# Reading a minibinder's interface with elongation factor P

A tyrosine on a strand of elongation factor P, a bacterial translation factor, offers a binder both an aromatic ring and a hydroxyl group. Around it, this target mixes nonpolar side chains with glutamines and glutamates.

Target sequence: MATTSDISRGAFIRLNGELGVVMEYEHVTPNKTRAMYHVKLRNIRTGKIIEHRYRSGETVDMERVETKELQYIYKEGDALVCMDTTTYEQTMIDGSLVGDTLKFVKEEMLISVGFDSDENPIFAEAPTFVELEITYTEPGLKGDTATNTLKPATLETGAEIRIPLFVDTGEIVRIDTRTGEYVERVKK

Starting minibinder, 85 residues: GRNERDVERFLRQFAAAGMSPAHLRIARPNLRAFLAERARYEAGLFTAAQRRAFDRMYNALIRGEIRTMEELLQYLRVFERAMKQ

Co-folded model of the target and the binder:
Amino acid sequence: MATTSDISRGAFIRLNGELGVVMEYEHVTPNKTRAMYHVKLRNIRTGKIIEHRYRSGETVDMERVETKELQYIYKEGDALVCMDTTTYEQTMIDGSLVGDTLKFVKEEMLISVGFDSDENPIFAEAPTFVELEITYTEPGLKGDTATNTLKPATLETGAEIRIPLFVDTGEIVRIDTRTGEYVERVKK
Amino acid sequence: GRNERDVERFLRQFAAAGMSPAHLRIARPNLRAFLAERARYEAGLFTAAQRRAFDRMYNALIRGEIRTMEELLQYLRVFERAMKQ
Repeated sequence: MATTSDISRGAFIRLNGELGVVMEYEHVTPNKTRAMYHVKLRNIRTGKIIEHRYRSGETVDMERVETKELQYIYKEGDALVCMDTTTYEQTMIDGSLVGDTLKFVKEEMLISVGFDSDENPIFAEAPTFVELEITYTEPGLKGDTATNTLKPATLETGAEIRIPLFVDTGEIVRIDTRTGEYVERVKK
Repeated sequence: GRNERDVERFLRQFAAAGMSPAHLRIARPNLRAFLAERARYEAGLFTAAQRRAFDRMYNALIRGEIRTMEELLQYLRVFERAMKQ
């Protein structure tokens, strides 16, 4: 039985039938009366942030979430067939669980998948950083040293990002999947 | 060594059968892990079930019977289950 003392950033809490992840929390004592926990939750389904207050010591409906890294093997329809690298058991992960970052995912990458207590996948995340080959971009101008000018580029996954003018087709680049932004060139 | 030569042999066979580069990169460490158990097999440290699982997969590899990633993973899963006993 979980209580307010078990609240921490990253904990999963069920509130009004919806599952949310604790983004921030604060223990406060307004006007010396009773202590409260002010909690900021992000709804996993909708992404919306809500705020809720618990009395100190109140029961909290926490969900046990088990996170596993699974290796993406191939796509089947809109699902990713992923594998536990130690047991070789396969799990079908709906691409919608990965969301917008799915466009940066290719076979062999490790996907972080959260499972609820009924062993259902409830979220999935691409790696924070990925390394992908540029399959097309316009050549940069000869001698171009502009550092604040970006051009579009197509990645091997089909995704489009913006890159510095000095980066060319065939190069491998590191991308921050949280922002979709180019980080640096990577030597293969 | 012997294990690395066999890994490269089997990867060449998989490539010839059409396995993608991404799948070859997945296969390599798993072939290494499988073949690392060969010394224990040869030392008599396997149960009868474990020996059968090892033989089944190893023979399929040398006969070229594993042609797809799905087939490879099926063999690996059976072997890993036998090793857990």

The binder meets that tyrosine, Tyr88, and the surrounding strands with helices 2 and 4. Each trial compares a variant with the parent, the best design so far. All structures and binding outcomes here are computed predictions, with no measurements behind them.

## 1. N30M

Binder Asn30, on helix 2, rests against target Tyr88 and hydrogen-bonds to it. Where does N30M land relative to the parent? Far below it in predicted binding, so Asn30 stays.

The variant cannot be placed reliably on the target. A long, flexible methionine may fit this spot poorly, giving up the hydrogen bond with nothing in return.

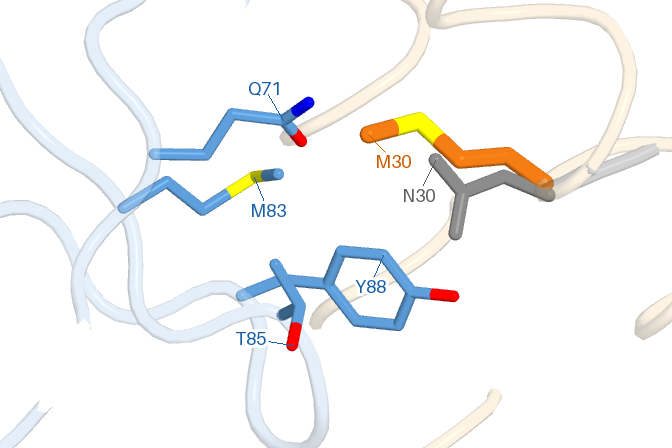
N30M laid onto the parent's pose near target Met83 and Tyr88, with the old side chain gray, the new one orange and target residues blue. Here and below, any dashes link polar atoms that lie close in one sampled model; the text goes by what most predictions agree on, which may be fewer bonds.

## 2. L73Y

On helix 4, binder Leu73 nestles against target Ile73 and Met83. Does L73Y leave predicted binding better or worse? Much worse, and the leucine remains.

No dependable binding arrangement emerges. Tyrosine's larger ring and polar tip are probably hard to accommodate against these nonpolar side chains.

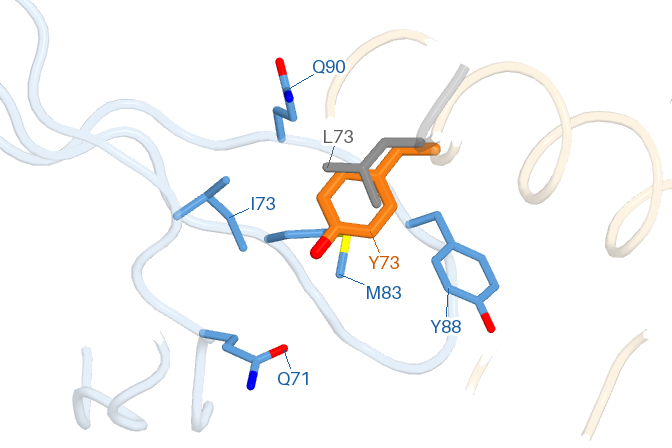
L73Y beside target Ile73, Met83 and Tyr88.

## 3. E80V

Binder Glu80, on helix 4, lies against target Tyr88. Is E80V one to keep or toss? Keep; predicted binding improves, and this variant becomes the parent.

Val80 retains the contact, and binder Leu73 now reaches Tyr88 too. A compact hydrocarbon plausibly suits the aromatic ring better than a carboxylate, which is costly to shield from water.

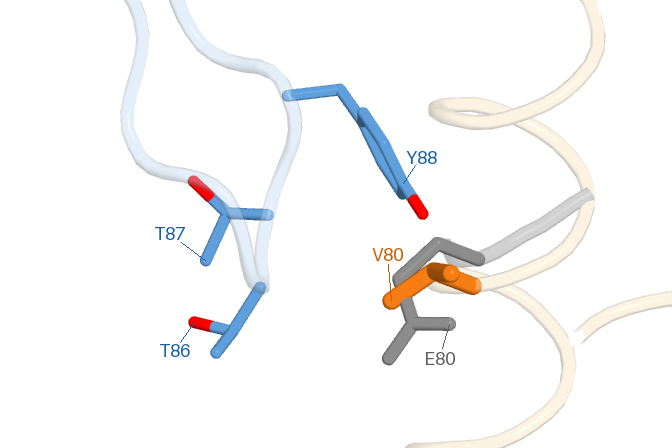
E80V near target Thr86, Thr87 and Tyr88.

## 4. L76K

Binder Leu76, a turn earlier on helix 4, also leans on target Tyr88. What is the call on L76K: keep, cut or indifferent? Cut; modelled binding falls sharply.

The prediction fails to settle on a complex. Lysine may bring a charge into a sheltered contact where it has no partner.

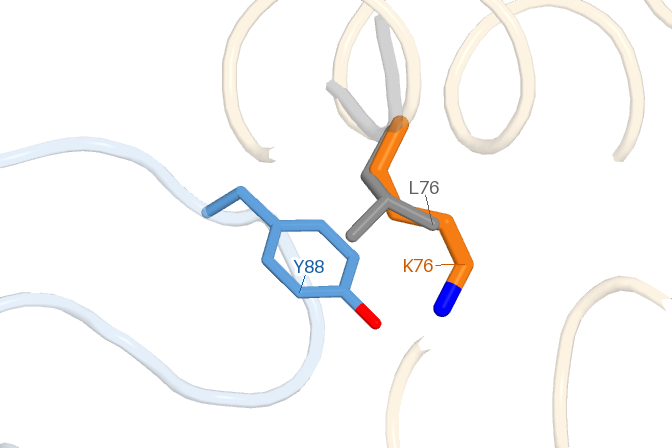
L76K laid onto the parent's pose beside target Tyr88.

## 5. I26N

From helix 2, binder Ile26 touches target Gln71, Ile73 and Glu108. Is predicted binding increased, decreased or unchanged by I26N? Greatly decreased, so the parent stands.

The binder's placement becomes uncertain. A small polar amide probably cannot replace the nonpolar surface that isoleucine presents to target Ile73.

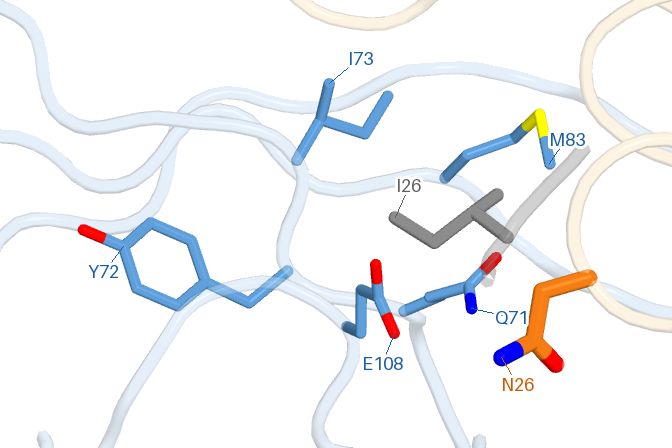
I26N among target Gln71, Ile73 and Glu108.

## 6. R77A

Binder Arg77, on helix 4, runs alongside target Tyr88 and Glu89. Does R77A land above, below or level with the parent? Below it in predicted binding, and arginine stays.

Ala77 only grazes target Gln90. Helix 2 also rearranges its contacts: binder Asn30, for example, loses its hydrogen bond to target Tyr88 and meets Met83. Removing a long, positive side chain beside Glu89 may explain the decline, though these other shifts blur the cause.

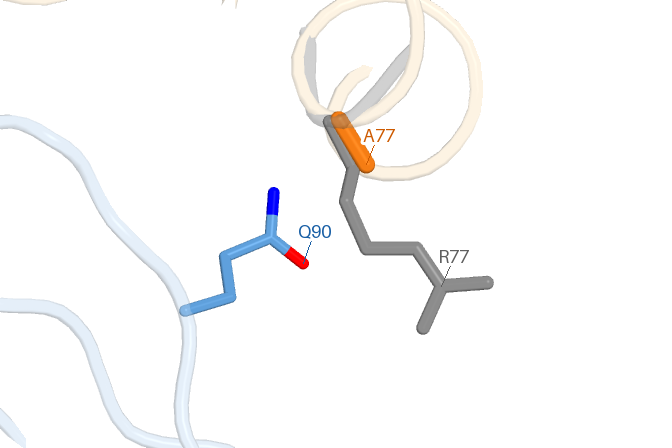
R77A near target Gln90, with the parent laid onto the new pose.

## 7. N30H

In the parent, binder Asn30 still touches and hydrogen-bonds to target Tyr88. Is the design expected to bind better or worse with N30H? Neither; binding looks about equal, and the mutation is not carried forward.

His30 preserves both interactions and adds contact with target Met83 and Thr85. Its polar ring seems able to stand in for the amide, but the added contacts bring no clear benefit.

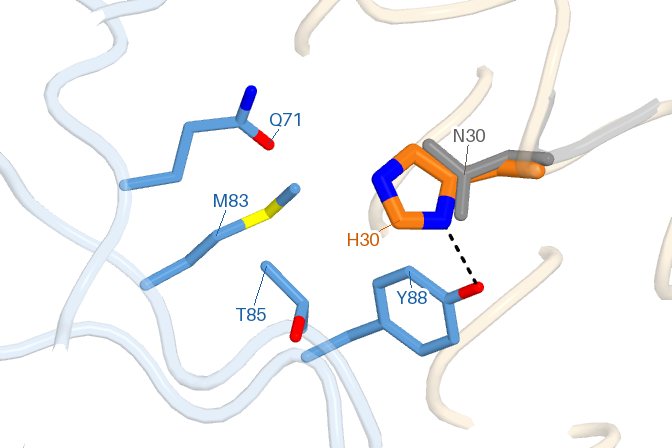
N30H beside target Met83, Thr85 and Tyr88.

## 8. R77D

R77D reverses the charge of binder Arg77, which contacts target Tyr88 and Glu89. Keep it or toss it? Toss; predicted binding is far worse.

There is no trustworthy complex to inspect. Aspartate lacks arginine's reach and tends to destabilize helices, and in this parent its charge may also be repelled by Glu89.

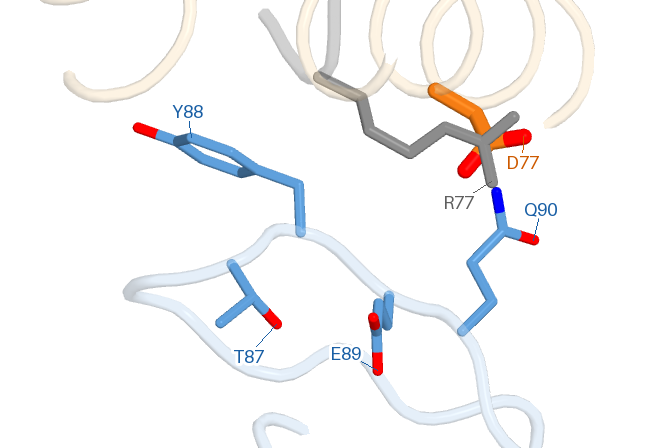
R77D near target Tyr88, Glu89 and Gln90.

## 9. L76A

L76A trims binder Leu76, a neighbour of target Tyr88, to a methyl group. Is the call keep, cut or indifferent? Cut; computed binding worsens.

Ala76 still meets Tyr88, but binder His23 no longer rests against target Ile73, nor binder Arg77 against target Glu89. The smaller side chain may support the surrounding interface less well.

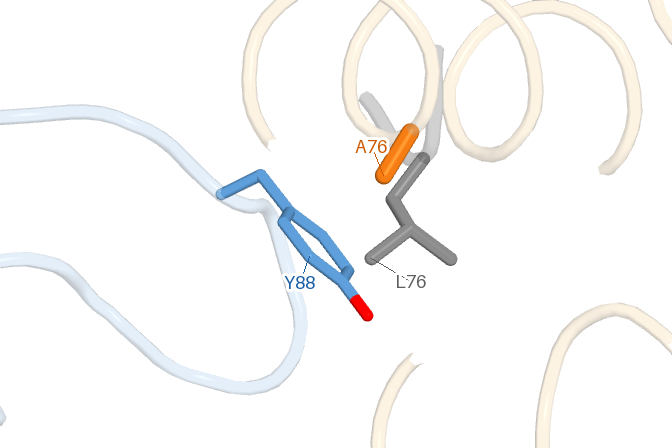
L76A beside target Tyr88.

## 10. L76V

L76V puts a shorter, branched side chain where binder Leu76 meets target Tyr88. Does predicted binding increase, decrease or hold? It decreases steeply, so leucine stays.

The variant finds no convincing seat on the target. Size alone cannot explain this, since the smaller alanine does less harm. Valine branches right beside the backbone, which may strain the helix or crowd its neighbours here.

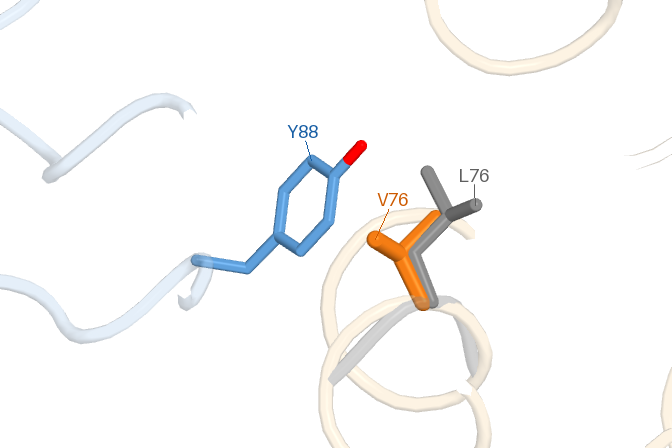
L76V laid onto the parent's pose next to target Tyr88.

## 11. A22H

Binder Ala22, on helix 2, just brushes target Glu107. Where does A22H fall relative to the parent? Below it in modelled binding, and alanine is retained.

His22 makes fuller contact, reaching target Lys106 and Glu107. These contacts do not explain the decline, a reminder that touching more of the target need not help.

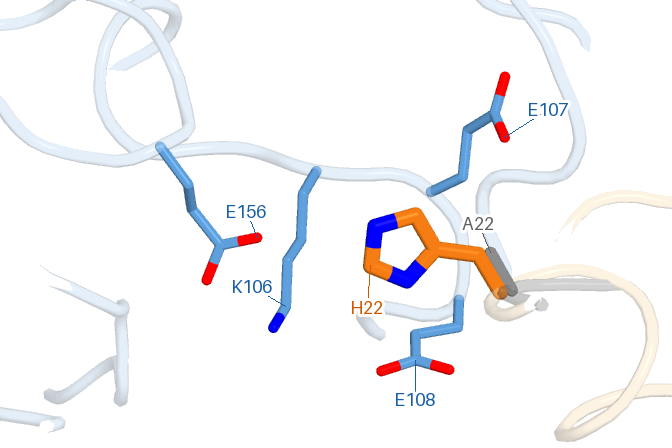
A22H near target Lys106, Glu107 and Glu108.

## 12. E70R

Binder Glu70, on helix 4, hydrogen-bonds to target Tyr74 in the starting design but only skims it in the parent. Does E70R make predicted binding better or worse? Better, and it joins E80V in the new parent.

Arg70 lies against Tyr74 and forms a salt bridge with target Glu76, so reach and complementary charge probably both help. On binder helix 2, Ala22, His23 and Asn30 gain contact with target Glu108, Glu107 and Met83, respectively. Meanwhile, His23 eases off target Ile73, binder Ile26 leaves target Gln71, and Asn30 loses its hydrogen bond to target Tyr88.

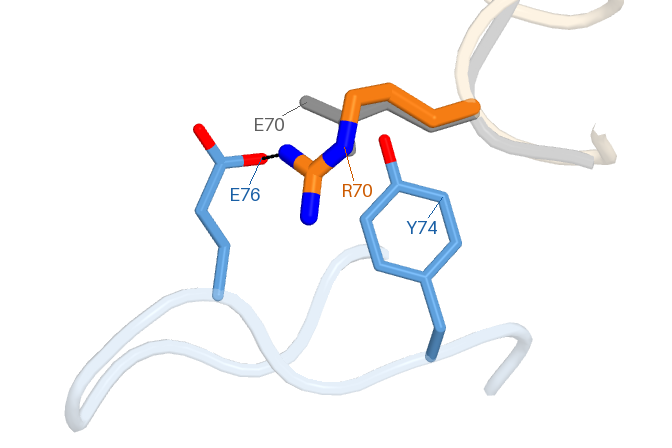
E70R beside target Tyr74 and Glu76, with the parent laid onto the new pose.

## 13. R77E

In this parent, binder Arg77 touches and hydrogen-bonds to target Gln90. Should R77E be kept or tossed? Either; predicted binding is about the same, and the parent keeps arginine.

Glu77 scarcely reaches Gln90, and binder Val80 loses contact with target Tyr88. The contrast with aspartate may reflect glutamate's greater length and better fit in a helix, or a parent in which this position no longer contacts target Glu89.

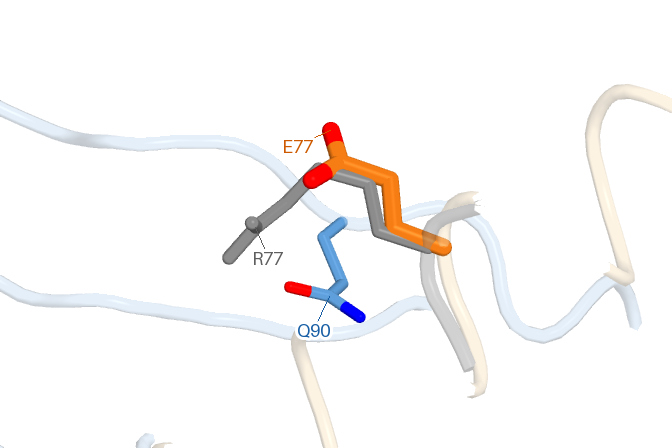
R77E beside target Gln90.

## 14. I26V

Binder Ile26 now sits against target Ile73 and Glu108. What does I26V deserve: keep, cut or indifference? Cut; expected binding drops a long way.

Val26 holds those contacts and adds target Gln71, but much shifts elsewhere. Binder Asn30, Ala33 and Met69 lose their respective contacts with target Met83, Tyr88 and Ile73, and binder Arg25 nears the like-charged target Lys106. Although hydrogen bonds form to target Tyr74 and Tyr88, the shorter side chain may reseat the binder at the expense of nonpolar packing.

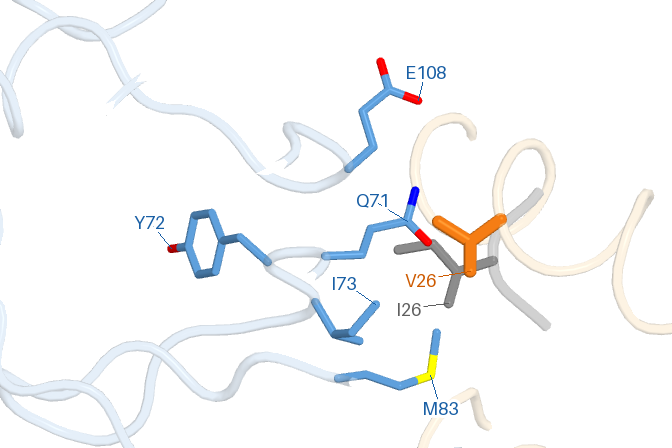
I26V among target Gln71, Ile73 and Glu108.

## 15. N30I

Binder Asn30 contacts target Met83 and Tyr88 in this parent. Is modelled binding increased, decreased or unchanged by N30I? Increased, and the mutation is carried forward.

Ile30 touches the same residues. With the hydrogen bond already absent, a nonpolar side chain probably suits them better than an amide. Methionine's poor showing could reflect its different shape or its different parent, which still has that bond to lose.

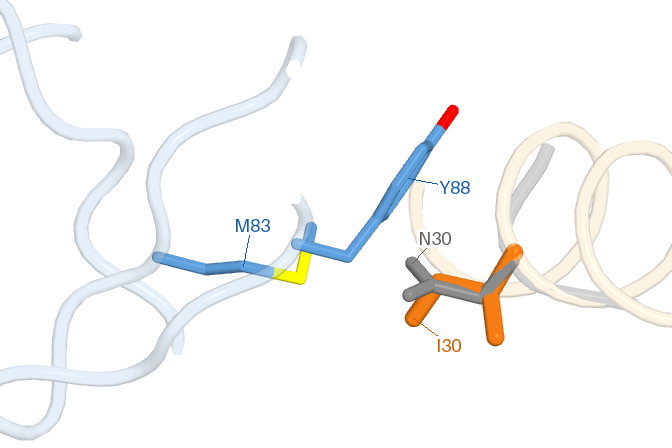
N30I against target Met83 and Tyr88.

## 16. K84R

Binder Lys84, on helix 4, lies against target Glu89 and forms a salt bridge with it. Where does K84R land relative to the parent? On par in predicted binding, so lysine stays.

Arg84 reproduces both the contact and the salt bridge, suggesting that either positive side chain can serve.

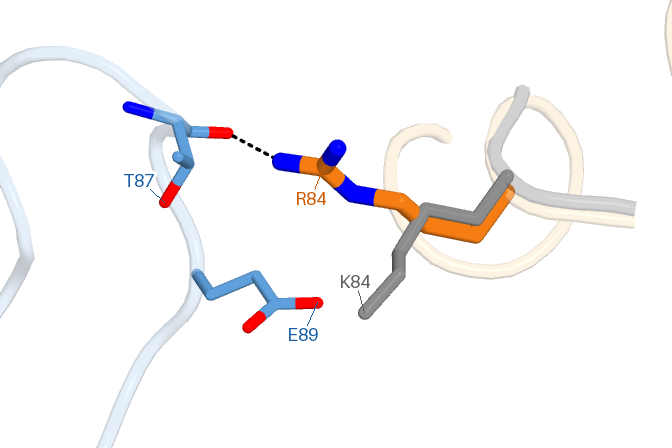
K84R near target Thr87 and Glu89.

## What the target wants from a binder

The best design carries N30I, E70R and E80V. It is predicted to bind far better than the start, with a confidently modelled interface.

Final sequence: GRNERDVERFLRQFAAAGMSPAHLRIARPILRAFLAERARYEAGLFTAAQRRAFDRMYNALIRGEIRTMRELLQYLRVFVRAMKQ

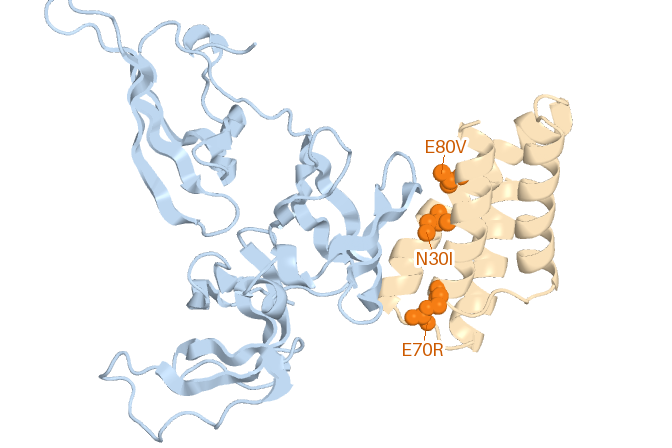
The whole final complex, with the target pale blue, the binder pale orange and the side chains changed by N30I, E70R and E80V as orange spheres.

The predictions favor closely fitted nonpolar side chains over target Ile73, Met83 and Tyr88. Binder Ile26, Met69 and Leu73 cover target Ile73, while binder Ile30, Ala33 and Val80 gather around Tyr88, with Ile30 also reaching Met83. Leucine is the best residue tried at binder position 76, though it is not among the final contacts.

Around this core, they favor positive side chains facing the target's glutamates: binder Arg70 with Glu76, Lys84 or Arg84 with Glu89, and Arg25, which is never varied, with Glu108. Binder His23 adds hydrogen bonds to target Glu107 and the Ile73 backbone. Binder position 77, beside target Gln90, appears to suit a long polar side chain.

On the binder, the predictions argue against shortening Ile26 or Leu76, putting asparagine at 26 or lysine at 76, and enlarging Leu73 to tyrosine. They also disfavor histidine at 22, methionine at 30, and alanine or aspartate at 77. Each preference belongs to the parent in which it is tested, because a mutation on one helix can change what the other touches.